# Fitting a helical minibinder to the FMN-binding protein MioC

The starting design is a 69-residue minibinder that lays its third helix across a group of surface loops on MioC, an FMN-binding protein from Gammaproteobacteria. All structures and binding changes described here are computed, and none has been checked by experiment.

Target sequence: MSSIQVIAGSMLGSSEYVAEAAADVLETAGHDVQLHLKPVFDELPVEGQIWLICTSTSGTGELPDNIKTFAENVDDTNKDLSTLKFAIIGLGDSSYVDSYCHGALIMETLLLSKNSQQIVDKFLIDARETDSEAEDKAEDWVQENIGKF

Starting binder sequence: SNPIVQANLQEMRDLHAEVEDEFVRQMVIQEIREVQELEKYSVKKAIILALNFLVDLRAYVKRMRKLRQ

Structure prediction before any mutation:
């Protein structure tokens, strides 16, 4: 049993349903899960936590607005984040590789720069794929990697 | 105008037609204008801008369709 903070970054809620689906799998597995659709860094626990970050990309390669301040506060913090564990789900469109899931890359780079522990390689969901829902792909991925949480 | 930008803009217009929430409708209109303006300076950036927005817009419209079922 872990304590997991699930964080969603999107402007129109694309990552919110993915985050909810991932959270449901983690809760069913017996973990303590909190979902953050408007994350405030000072309100999130760090000690003994896993952060699962689910984010799309905005603009020409930026974080969605709802998590820009959160990310800035993570970058600026004096807290020691070296024992924080994290995983990342990115949403994007693989048509243009240069910008594909750049929001996820920003968050990965940020947390690695704080010496946080990435527990599993980031998972990128391609919005071009129409054969199953992004939520279903996120659920499958969490289940396949449930031993890492 | 670039065919990929035009295809992206057309998809944004098609999805916009399904949006009922006025705030979201205005957001899509504004994003279309920004893509058109950005294309004047960089076709690559205009494609990226439209594509990143389409990830969100596609998901939004899918949810609205499900709520109607």
């Amino acid at each position: 049993m872990s304590s997991i903070q699930v964080i969603a970054g999107s402007m129109l809620g694309s990552s919110e349903y993915v985050a909810e689906a991932a959270a449901d799998v983690l809760e069913t597995a017996g973990h303590d899960v909190q979902l953050h659709l408007k994350p405030v860094f000072d309100e999130l626990p760090v000690e003994g936590q896993i952060w699962l970050i689910c984010t799309s990309t905005s603009g020409t390669g930026e974080l969605p607005d709802n998590i820009k301040t959160f990310a800035e506060n993570v970058d600026d913090t004096n807290k020691d984040l070296s024992t924080l564990k994290f995983a990342i789900i990115g949403l994007g469109d693989s048509s243009y590789v240069d910008s594909y899931c750049h929001g996820a890359l920003i968050m990965e780079t940020l947390l690695l720069s704080k010496n946080s522990q990435q527990i599993v390689d980031k998972f990128l969901i391609d919005a071009r794929e129409t054969d199953s829902e992004a939520e279903d792909k996120a659920e499958d991925w969490v289940q396949e990697n449930i031993g890492k949480f | 105008s670039n065919p990929i930008v035009q295809a992206n803009l057309q998809e944004m217009r098609d999805l916009h037609a399904e949006v009922e929430d006025e705030f979201v409708r205005q957001m899509v209109i504004q994003e279309i204008r920004e893509v058109q303006e950005l294309e004047k300076y960089s076709v690559k950036k205009a494609i990226i801008l439209a594509l990143n927005f389409l990830v969100d817009l596609r998901a939004y419209v899918k949810r609205m369709r499900k709520l109607r079922q």

At one end of the interface, binder Lys44, Ile47, Ile48 and Leu51 cover the region around target Tyr96. In the middle, binder Asn52 hydrogen-bonds to the backbone of target Gly59, and binder Asp56 to target Ser14. Binder Val24 and Met27, from helix 2, join Phe53 and Tyr60 around target Leu12. Farther along, binder Arg58 and Lys62 form salt bridges with target Asp93 and Glu133.

## The binding face of helix 3

The variant Ile48→Met/Asn52→Met/Arg63→Lys is predicted to be strongly deleterious. Originally, binder Ile48 rests against target Thr60 and Ser99, Asn52 against target Thr57, and Arg63 against target Tyr17. The variant cannot be placed reliably, so its contacts are unknown. Methionine cannot reproduce the asparagine's hydrogen bond to target Gly59, which may explain part of the loss.

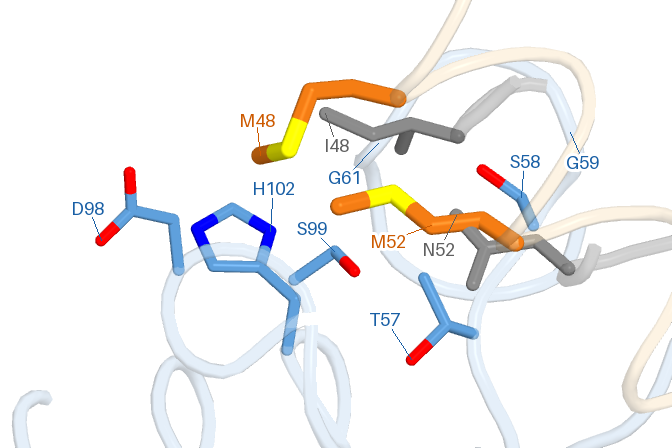
Binder Asn52→Met and Ile48→Met near target Thr57, Gly59 and Ser99, with old side chains in gray, new ones in orange and target residues in blue. The close-ups each come from a single predicted structure, whose polar contacts are dashed; some don't hold up in repeat predictions, and the text doesn't count them.

Met27→Val/Leu57→Trp is expected to hurt. Binder Met27 lies against target Leu12, which binder Leu57 only grazes. No dependable arrangement emerges for the variant, but shortening one side chain while enlarging the other could distort the hydrophobic cradle around that leucine.

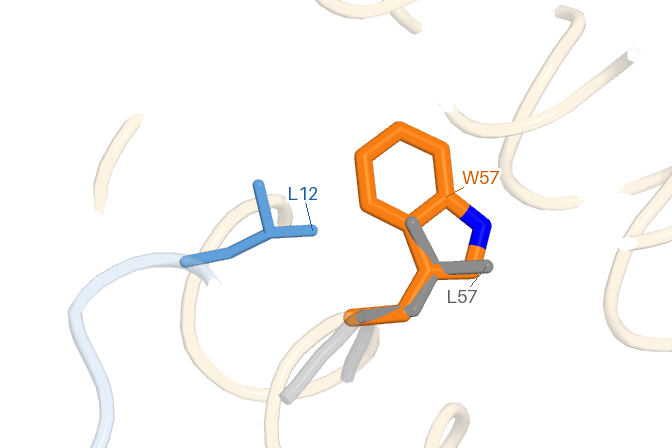
Binder Leu57→Trp beside target Leu12.

For Leu57→Ile/Arg63→Gln, the predicted effect is neutral, and the starting design is kept. Binder Ile57 meets target Leu12 more fully, and Gln63 preserves the contact with target Tyr17, although the salt bridge from binder Lys62 disappears. Lying against this tyrosine apparently does not require a positive charge.

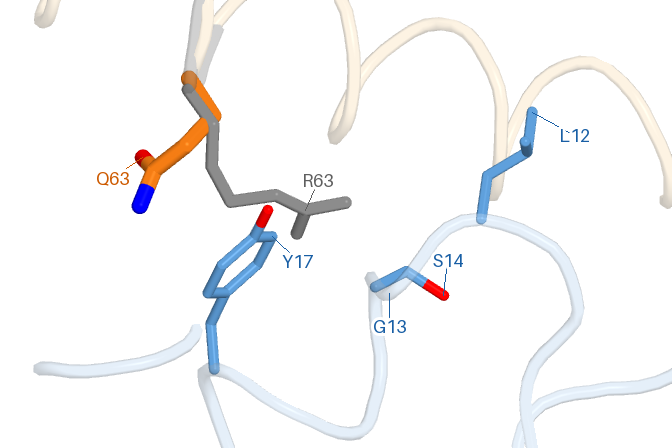
Binder Arg63→Gln with target Ser14 and Tyr17.

Leu38→Met/Lys44→Met is computed to be unfavorable. Binder Leu38, in helix 2, only brushes target Thr60, while Lys44 forms a salt bridge with target Asp98. Methionine cannot make that ion pair, but with two mutations and no trustworthy model of the complex, the cause remains open.

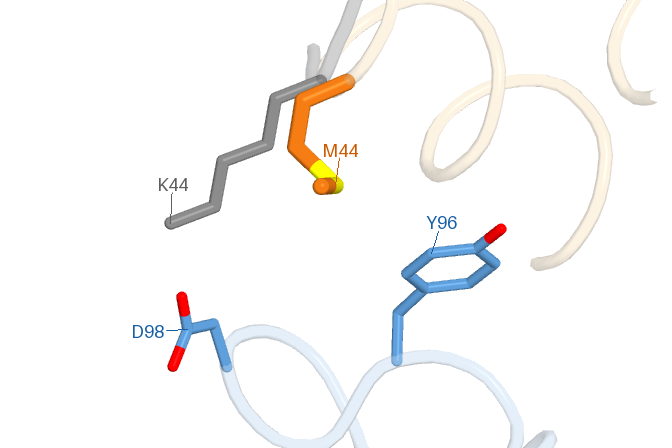
Binder Lys44→Met near target Tyr96 and Asp98.

Arg58→Glu/Ala59→Tyr is expected to make little difference and is not adopted. Binder position 58 loses its salt bridge to target Asp93 and makes no lasting contact. Binder Tyr59 keeps the alanine's contact with target Ser14, reaches target Tyr17 and hydrogen-bonds to target Glu135. The gain at one position may offset the loss at the other.

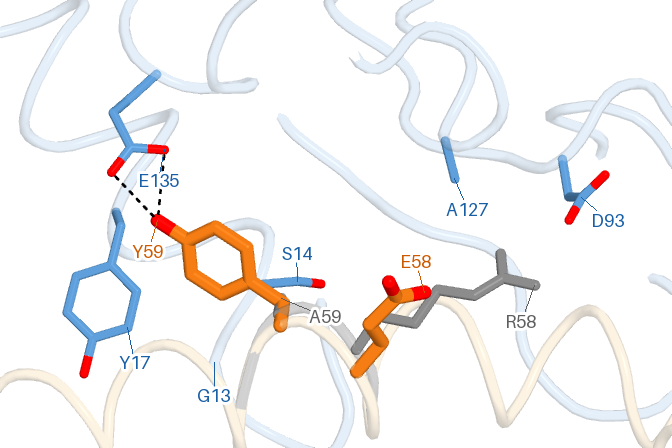
Binder Ala59→Tyr and Arg58→Glu with target Ser14, Tyr17, Asp93 and Glu135.

## The center of the site and its neighboring loops

Val55→Pro/Asp56→Ser is predicted to be deleterious. Binder Val55 normally fits against target Gly92, Asp93 and Ala127, and Asp56 against target Leu12 and Ser14. The variant has no well-defined placement. Proline tends to disrupt a helix and serine has less reach than aspartate, so either could contribute.

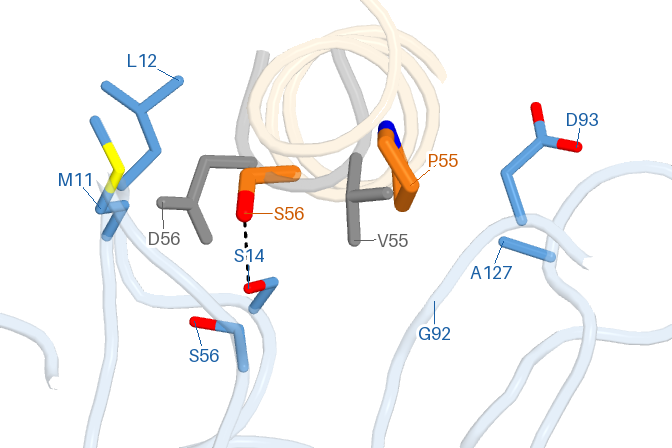
Binder Val55→Pro and Asp56→Ser among target Leu12, Ser14, Gly92 and Ala127.

With Leu49→Ala/Asn52→Asp/Phe53→Trp, the computed effect is highly unfavorable. The original binder residues meet target Gly59, Thr57 and Leu12, and their replacements cannot be located with confidence. Aspartate lacks the amide donor with which asparagine can bond to a backbone carbonyl, though the smaller alanine or bulkier tryptophan may also spoil the fit.

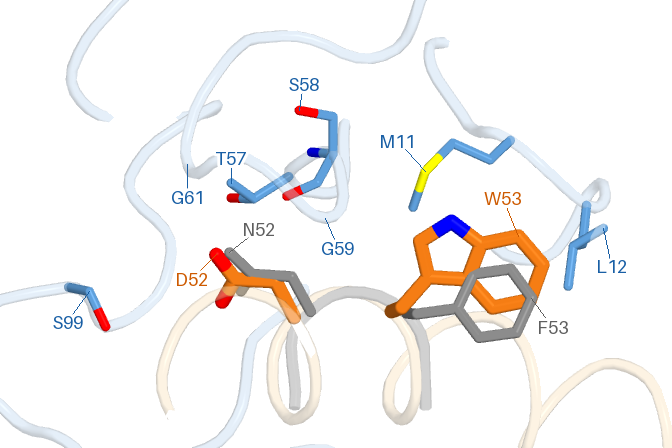
Binder Asn52→Asp and Phe53→Trp near target Met11, Leu12, Thr57 and Gly59.

Asp56→Glu/Lys62→Phe/Arg63→His is predicted to be strongly beneficial and becomes the best design so far. Where binder Asp56 bonded only to target Ser14, Glu56 hydrogen-bonds to the backbone of target Met11, Leu12 and Ser14 and to the side chains of target Ser14 and Ser56. An extra methylene appears to carry the carboxylate into a nest of amides and hydroxyls, a classic setting for an anion.

Binder Phe62 trades the lysine's salt bridge for packing against target Thr130 and Asp131, and His63 stays on target Tyr17. Binder Arg58 also gains hydrogen bonds to the backbone of target Ala127 and Arg128. The glutamate is an attractive explanation, but the three mutations share the credit.

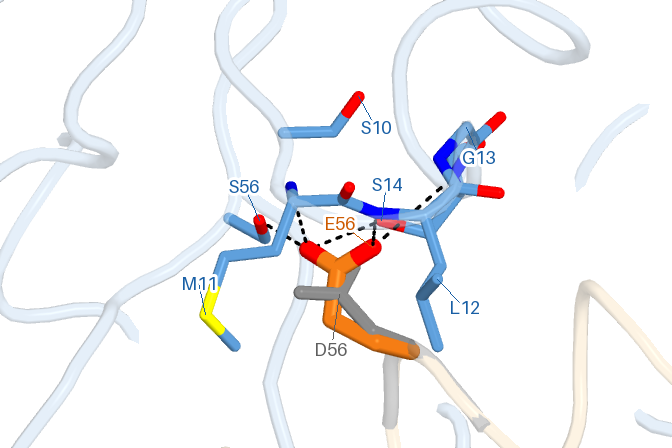
Binder Asp56→Glu with target Ser10, Met11, Leu12, Ser14 and Ser56.

## Around target Asp93 and Thr130

On this new background, Lys44→Gly/Leu51→Lys/Arg58→Gln is expected to hurt. Glycine nearly removes the contact of binder position 44 with target Tyr96. Binder Lys51 gains a salt bridge to target Asp93 but gives up the leucine's contact with that same tyrosine. Of the arginine's network, binder Gln58 retains only the backbone bond to target Ala127. The new polar contacts seem insufficient to repay these losses.

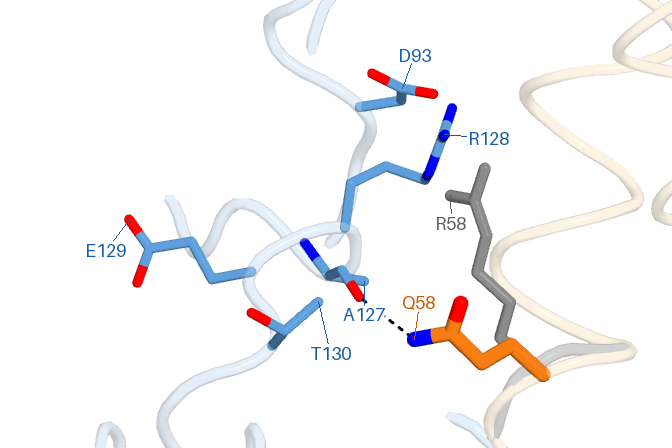
Binder Arg58→Gln with target Asp93, Ala127, Arg128 and Thr130.

Phe62→Arg/His63→Glu is predicted to be neutral and is not carried forward. Binder Arg62 still touches target Thr130, replacing the contact with target Asp131 by a backbone bond to Ser132 and a salt bridge to Glu135. Binder Glu63 stays against target Tyr17 but brings a like charge near target Glu135. This edge may accept varied chemistry, or the effects may cancel.

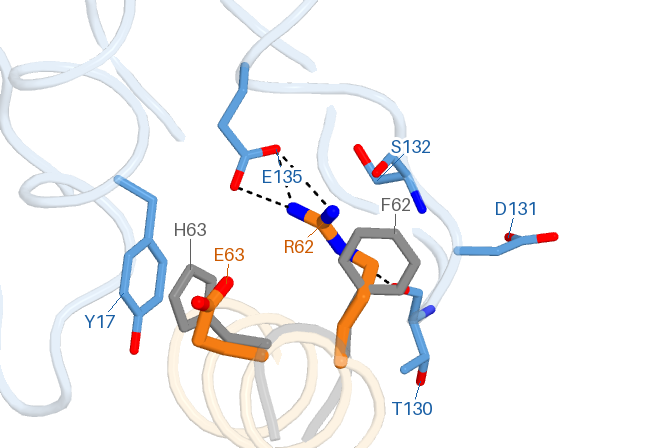
Binder Phe62→Arg and His63→Glu near target Tyr17, Thr130, Ser132 and Glu135.

## Nonpolar contacts at target Gly59, Gly92 and Leu12

Leu49→Ile/Val55→Leu is computed to be very unfavorable. Binder Ile49 adds target Thr60 to the existing contact with Gly59, while Leu55 touches target Gly92 and Ala127 instead of Gly92 and Asp93. Binder Ile48, Leu51 and Arg58 each lose an interaction, suggesting that modest changes of shape against these glycines unseat the helix.

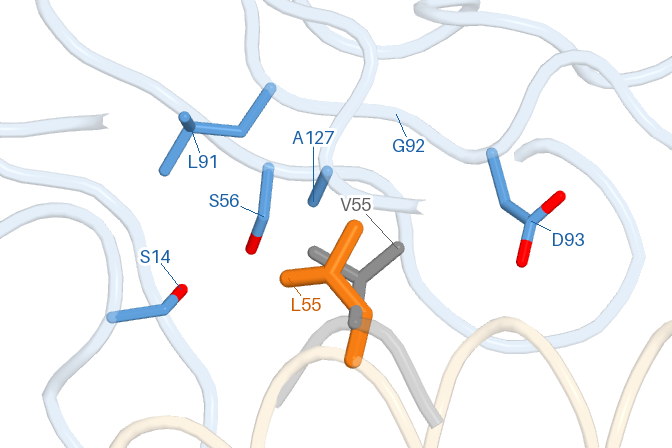
Binder Val55→Leu with target Gly92, Asp93 and Ala127.

Leu49→Ile/Phe62→Met is expected to hurt severely. Binder Ile49 again reaches target Thr60, and Met62 leaves target Thr130 and Asp131 to skim Glu133. The same interactions of binder Ile48, Leu51 and Arg58 vanish as in the preceding variant. This casts suspicion on the shared β-branched isoleucine, although neither variant tests it alone.

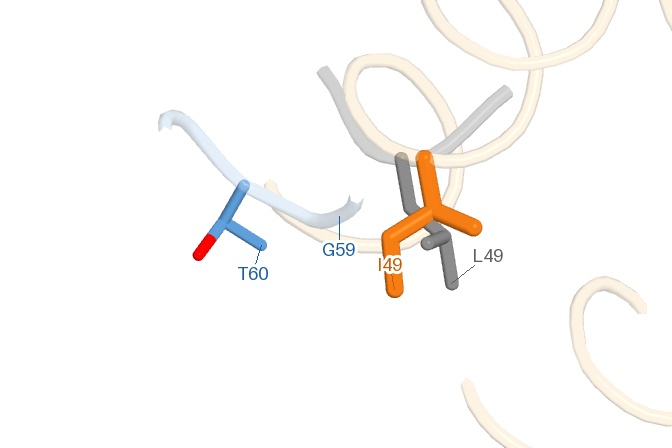
Binder Leu49→Ile beside target Gly59 and Thr60.

The prediction for Phe53→Leu/Phe62→Met is strongly deleterious. Binder position 53 shifts from target Leu12 to Met11, and Met62 finds no stable partner. Binder Arg58 also loses its backbone bonds to target Ala127 and Arg128. The broad aromatic rings may support the helix in ways these particular replacements cannot.

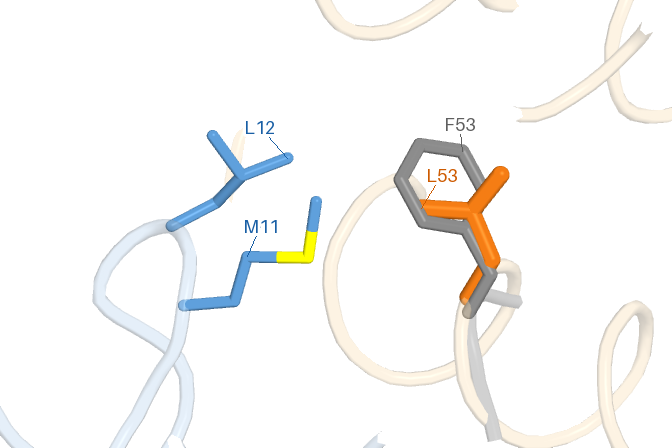
Binder Phe53→Leu beside target Met11 and Leu12.

## The rim and the polar contacts within it

Glu11→Leu/His63→Asn is computed to be unfavorable. Binder Glu11, in helix 1, has only a glancing contact with target Thr130, which leucine does not maintain. Binder Asn63 meets target Tyr17 as histidine did. The cost may be indirect, since binder Arg58 and Phe62 both lose contact with target Thr130.

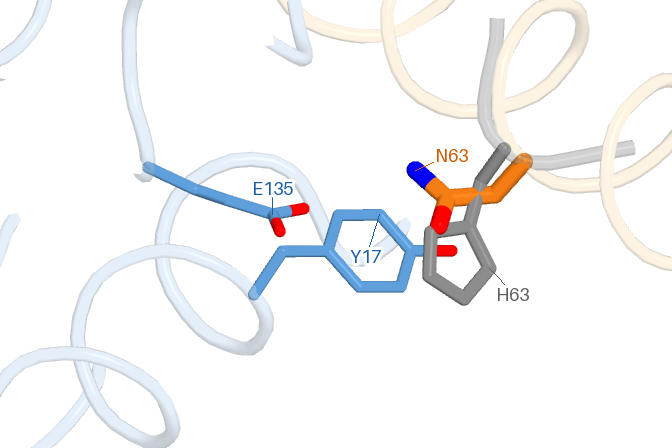
Binder His63→Asn near target Tyr17 and Glu135.

Glu11→Asp/Asn52→Pro is expected to hurt greatly, and the variant cannot be positioned reliably. Binder position 11 is peripheral, whereas Asn52 sits against target Thr57 and bonds to target Gly59. Proline is the likelier cause, because it removes that side-chain amide and interrupts the helix's own hydrogen bonding.

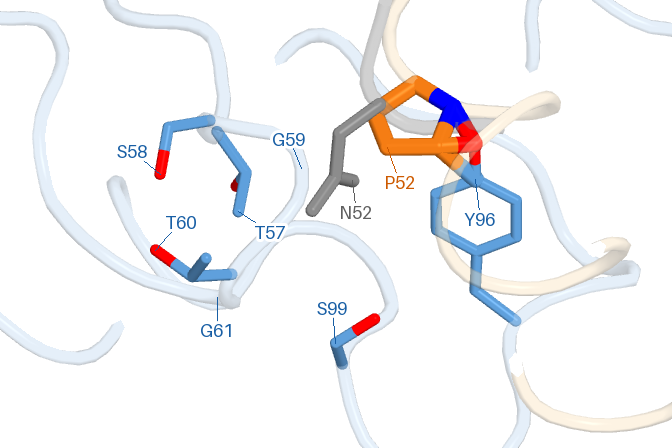
Binder Asn52→Pro with target Thr57, Ser58, Gly59 and Thr60.

Glu22→Pro/Lys44→Glu is computed to be favorable, and both mutations enter the best design so far. Binder position 22, in helix 2, has no persistent target contact before or after. Binder Glu44 lies against target Tyr96 as the lysine did, and even puts a negative charge near target Asp98. The contacts do not explain the gain, though an effect on the binder's own conformation is possible.

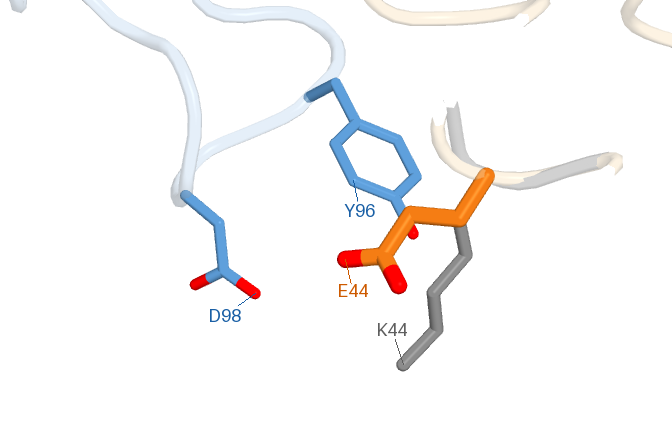
Binder Lys44→Glu near target Tyr96 and Asp98.

Against that design, Leu49→Phe/Glu56→His/Phe62→Leu is predicted to be highly deleterious. Binder His56 bonds to target Ser56 and the Thr57 backbone but loses the glutamate's bonds to target Met11, Leu12 and Ser14. Binder Phe49 adds contact with target Thr60, and Leu62 loses target Asp131. An imidazole is probably a poor substitute for a carboxylate here, although the other mutations may contribute.

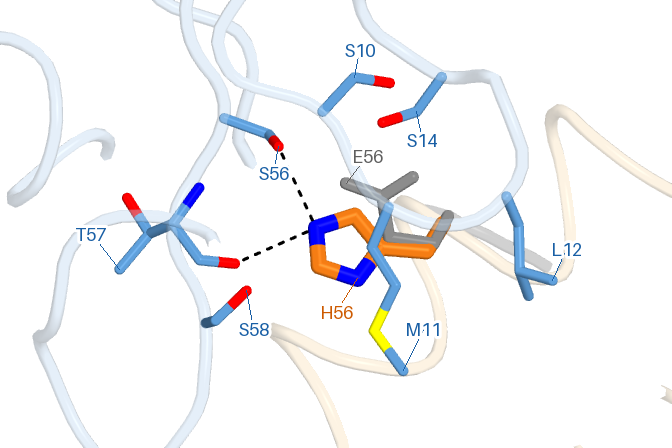
Binder Glu56→His among target Met11, Leu12, Ser14, Ser56 and Thr57.

For Val55→Leu/Arg58→Gln/Arg65→Ala, the computed change is strongly unfavorable. Binder Leu55 loses the valine's contact with target Asp93, Gln58 keeps none of the arginine's interactions, and Ala65 gives up a faint contact with target Thr130. Binder Phe62 also leaves target Thr130 and Asp131. Together, the mutations seem to loosen this side of the interface.

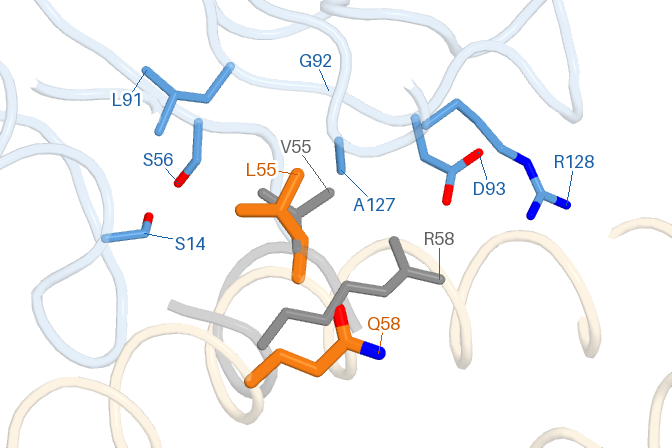
Binder Val55→Leu and Arg58→Gln with target Gly92, Asp93, Ala127 and Arg128.

## The interface as a whole

The best design overall carries Glu22→Pro/Lys44→Glu/Asp56→Glu/Lys62→Phe/Arg63→His. It is predicted to bind far better than the starting design, and its interface is modelled with confidence.

Final binder sequence: SNPIVQANLQEMRDLHAEVEDPFVRQMVIQEIREVQELEKYSVEKAIILALNFLVELRAYVFHMRKLRQ

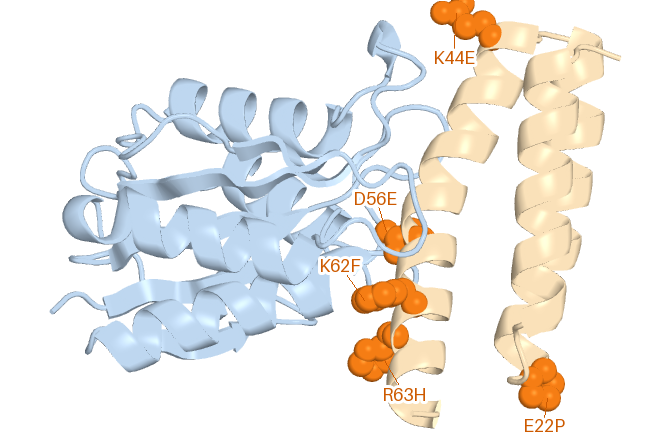
The whole final complex, with the target in pale blue, the binder in pale orange and side chains that differ from the start as orange spheres.

The predictions favor a helix that offers polar groups to the exposed backbone of MioC's loops. Glutamate at binder position 56 reaches the amides and hydroxyls around target Ser14, and asparagine at 52 bonds to target Gly59. Arginine at 58 links target Asp93 with Ala127 and Arg128, although its loss is tolerated in the starting design when accompanied by binder Tyr59.

Around these, the predictions favor closely fitted nonpolar side chains: binder Leu49 and Val55 against target glycines, binder Ile47, Ile48 and Leu51 on target Tyr96, and binder Val24, Met27, Phe53 and Tyr60 around target Leu12. The ends allow more choice. Binder positions 62 and 63 fare similarly as Phe/His or Arg/Glu, and position 44 need not complement the nearby target charge.

Because every variant combines mutations, the warnings are inferences. The predictions argue against proline in the middle of helix 3, replacing Asn52, putting serine or histidine at binder position 56, and reshaping binder positions 49, 53 and 55, where even conservative substitutions accompany large predicted losses.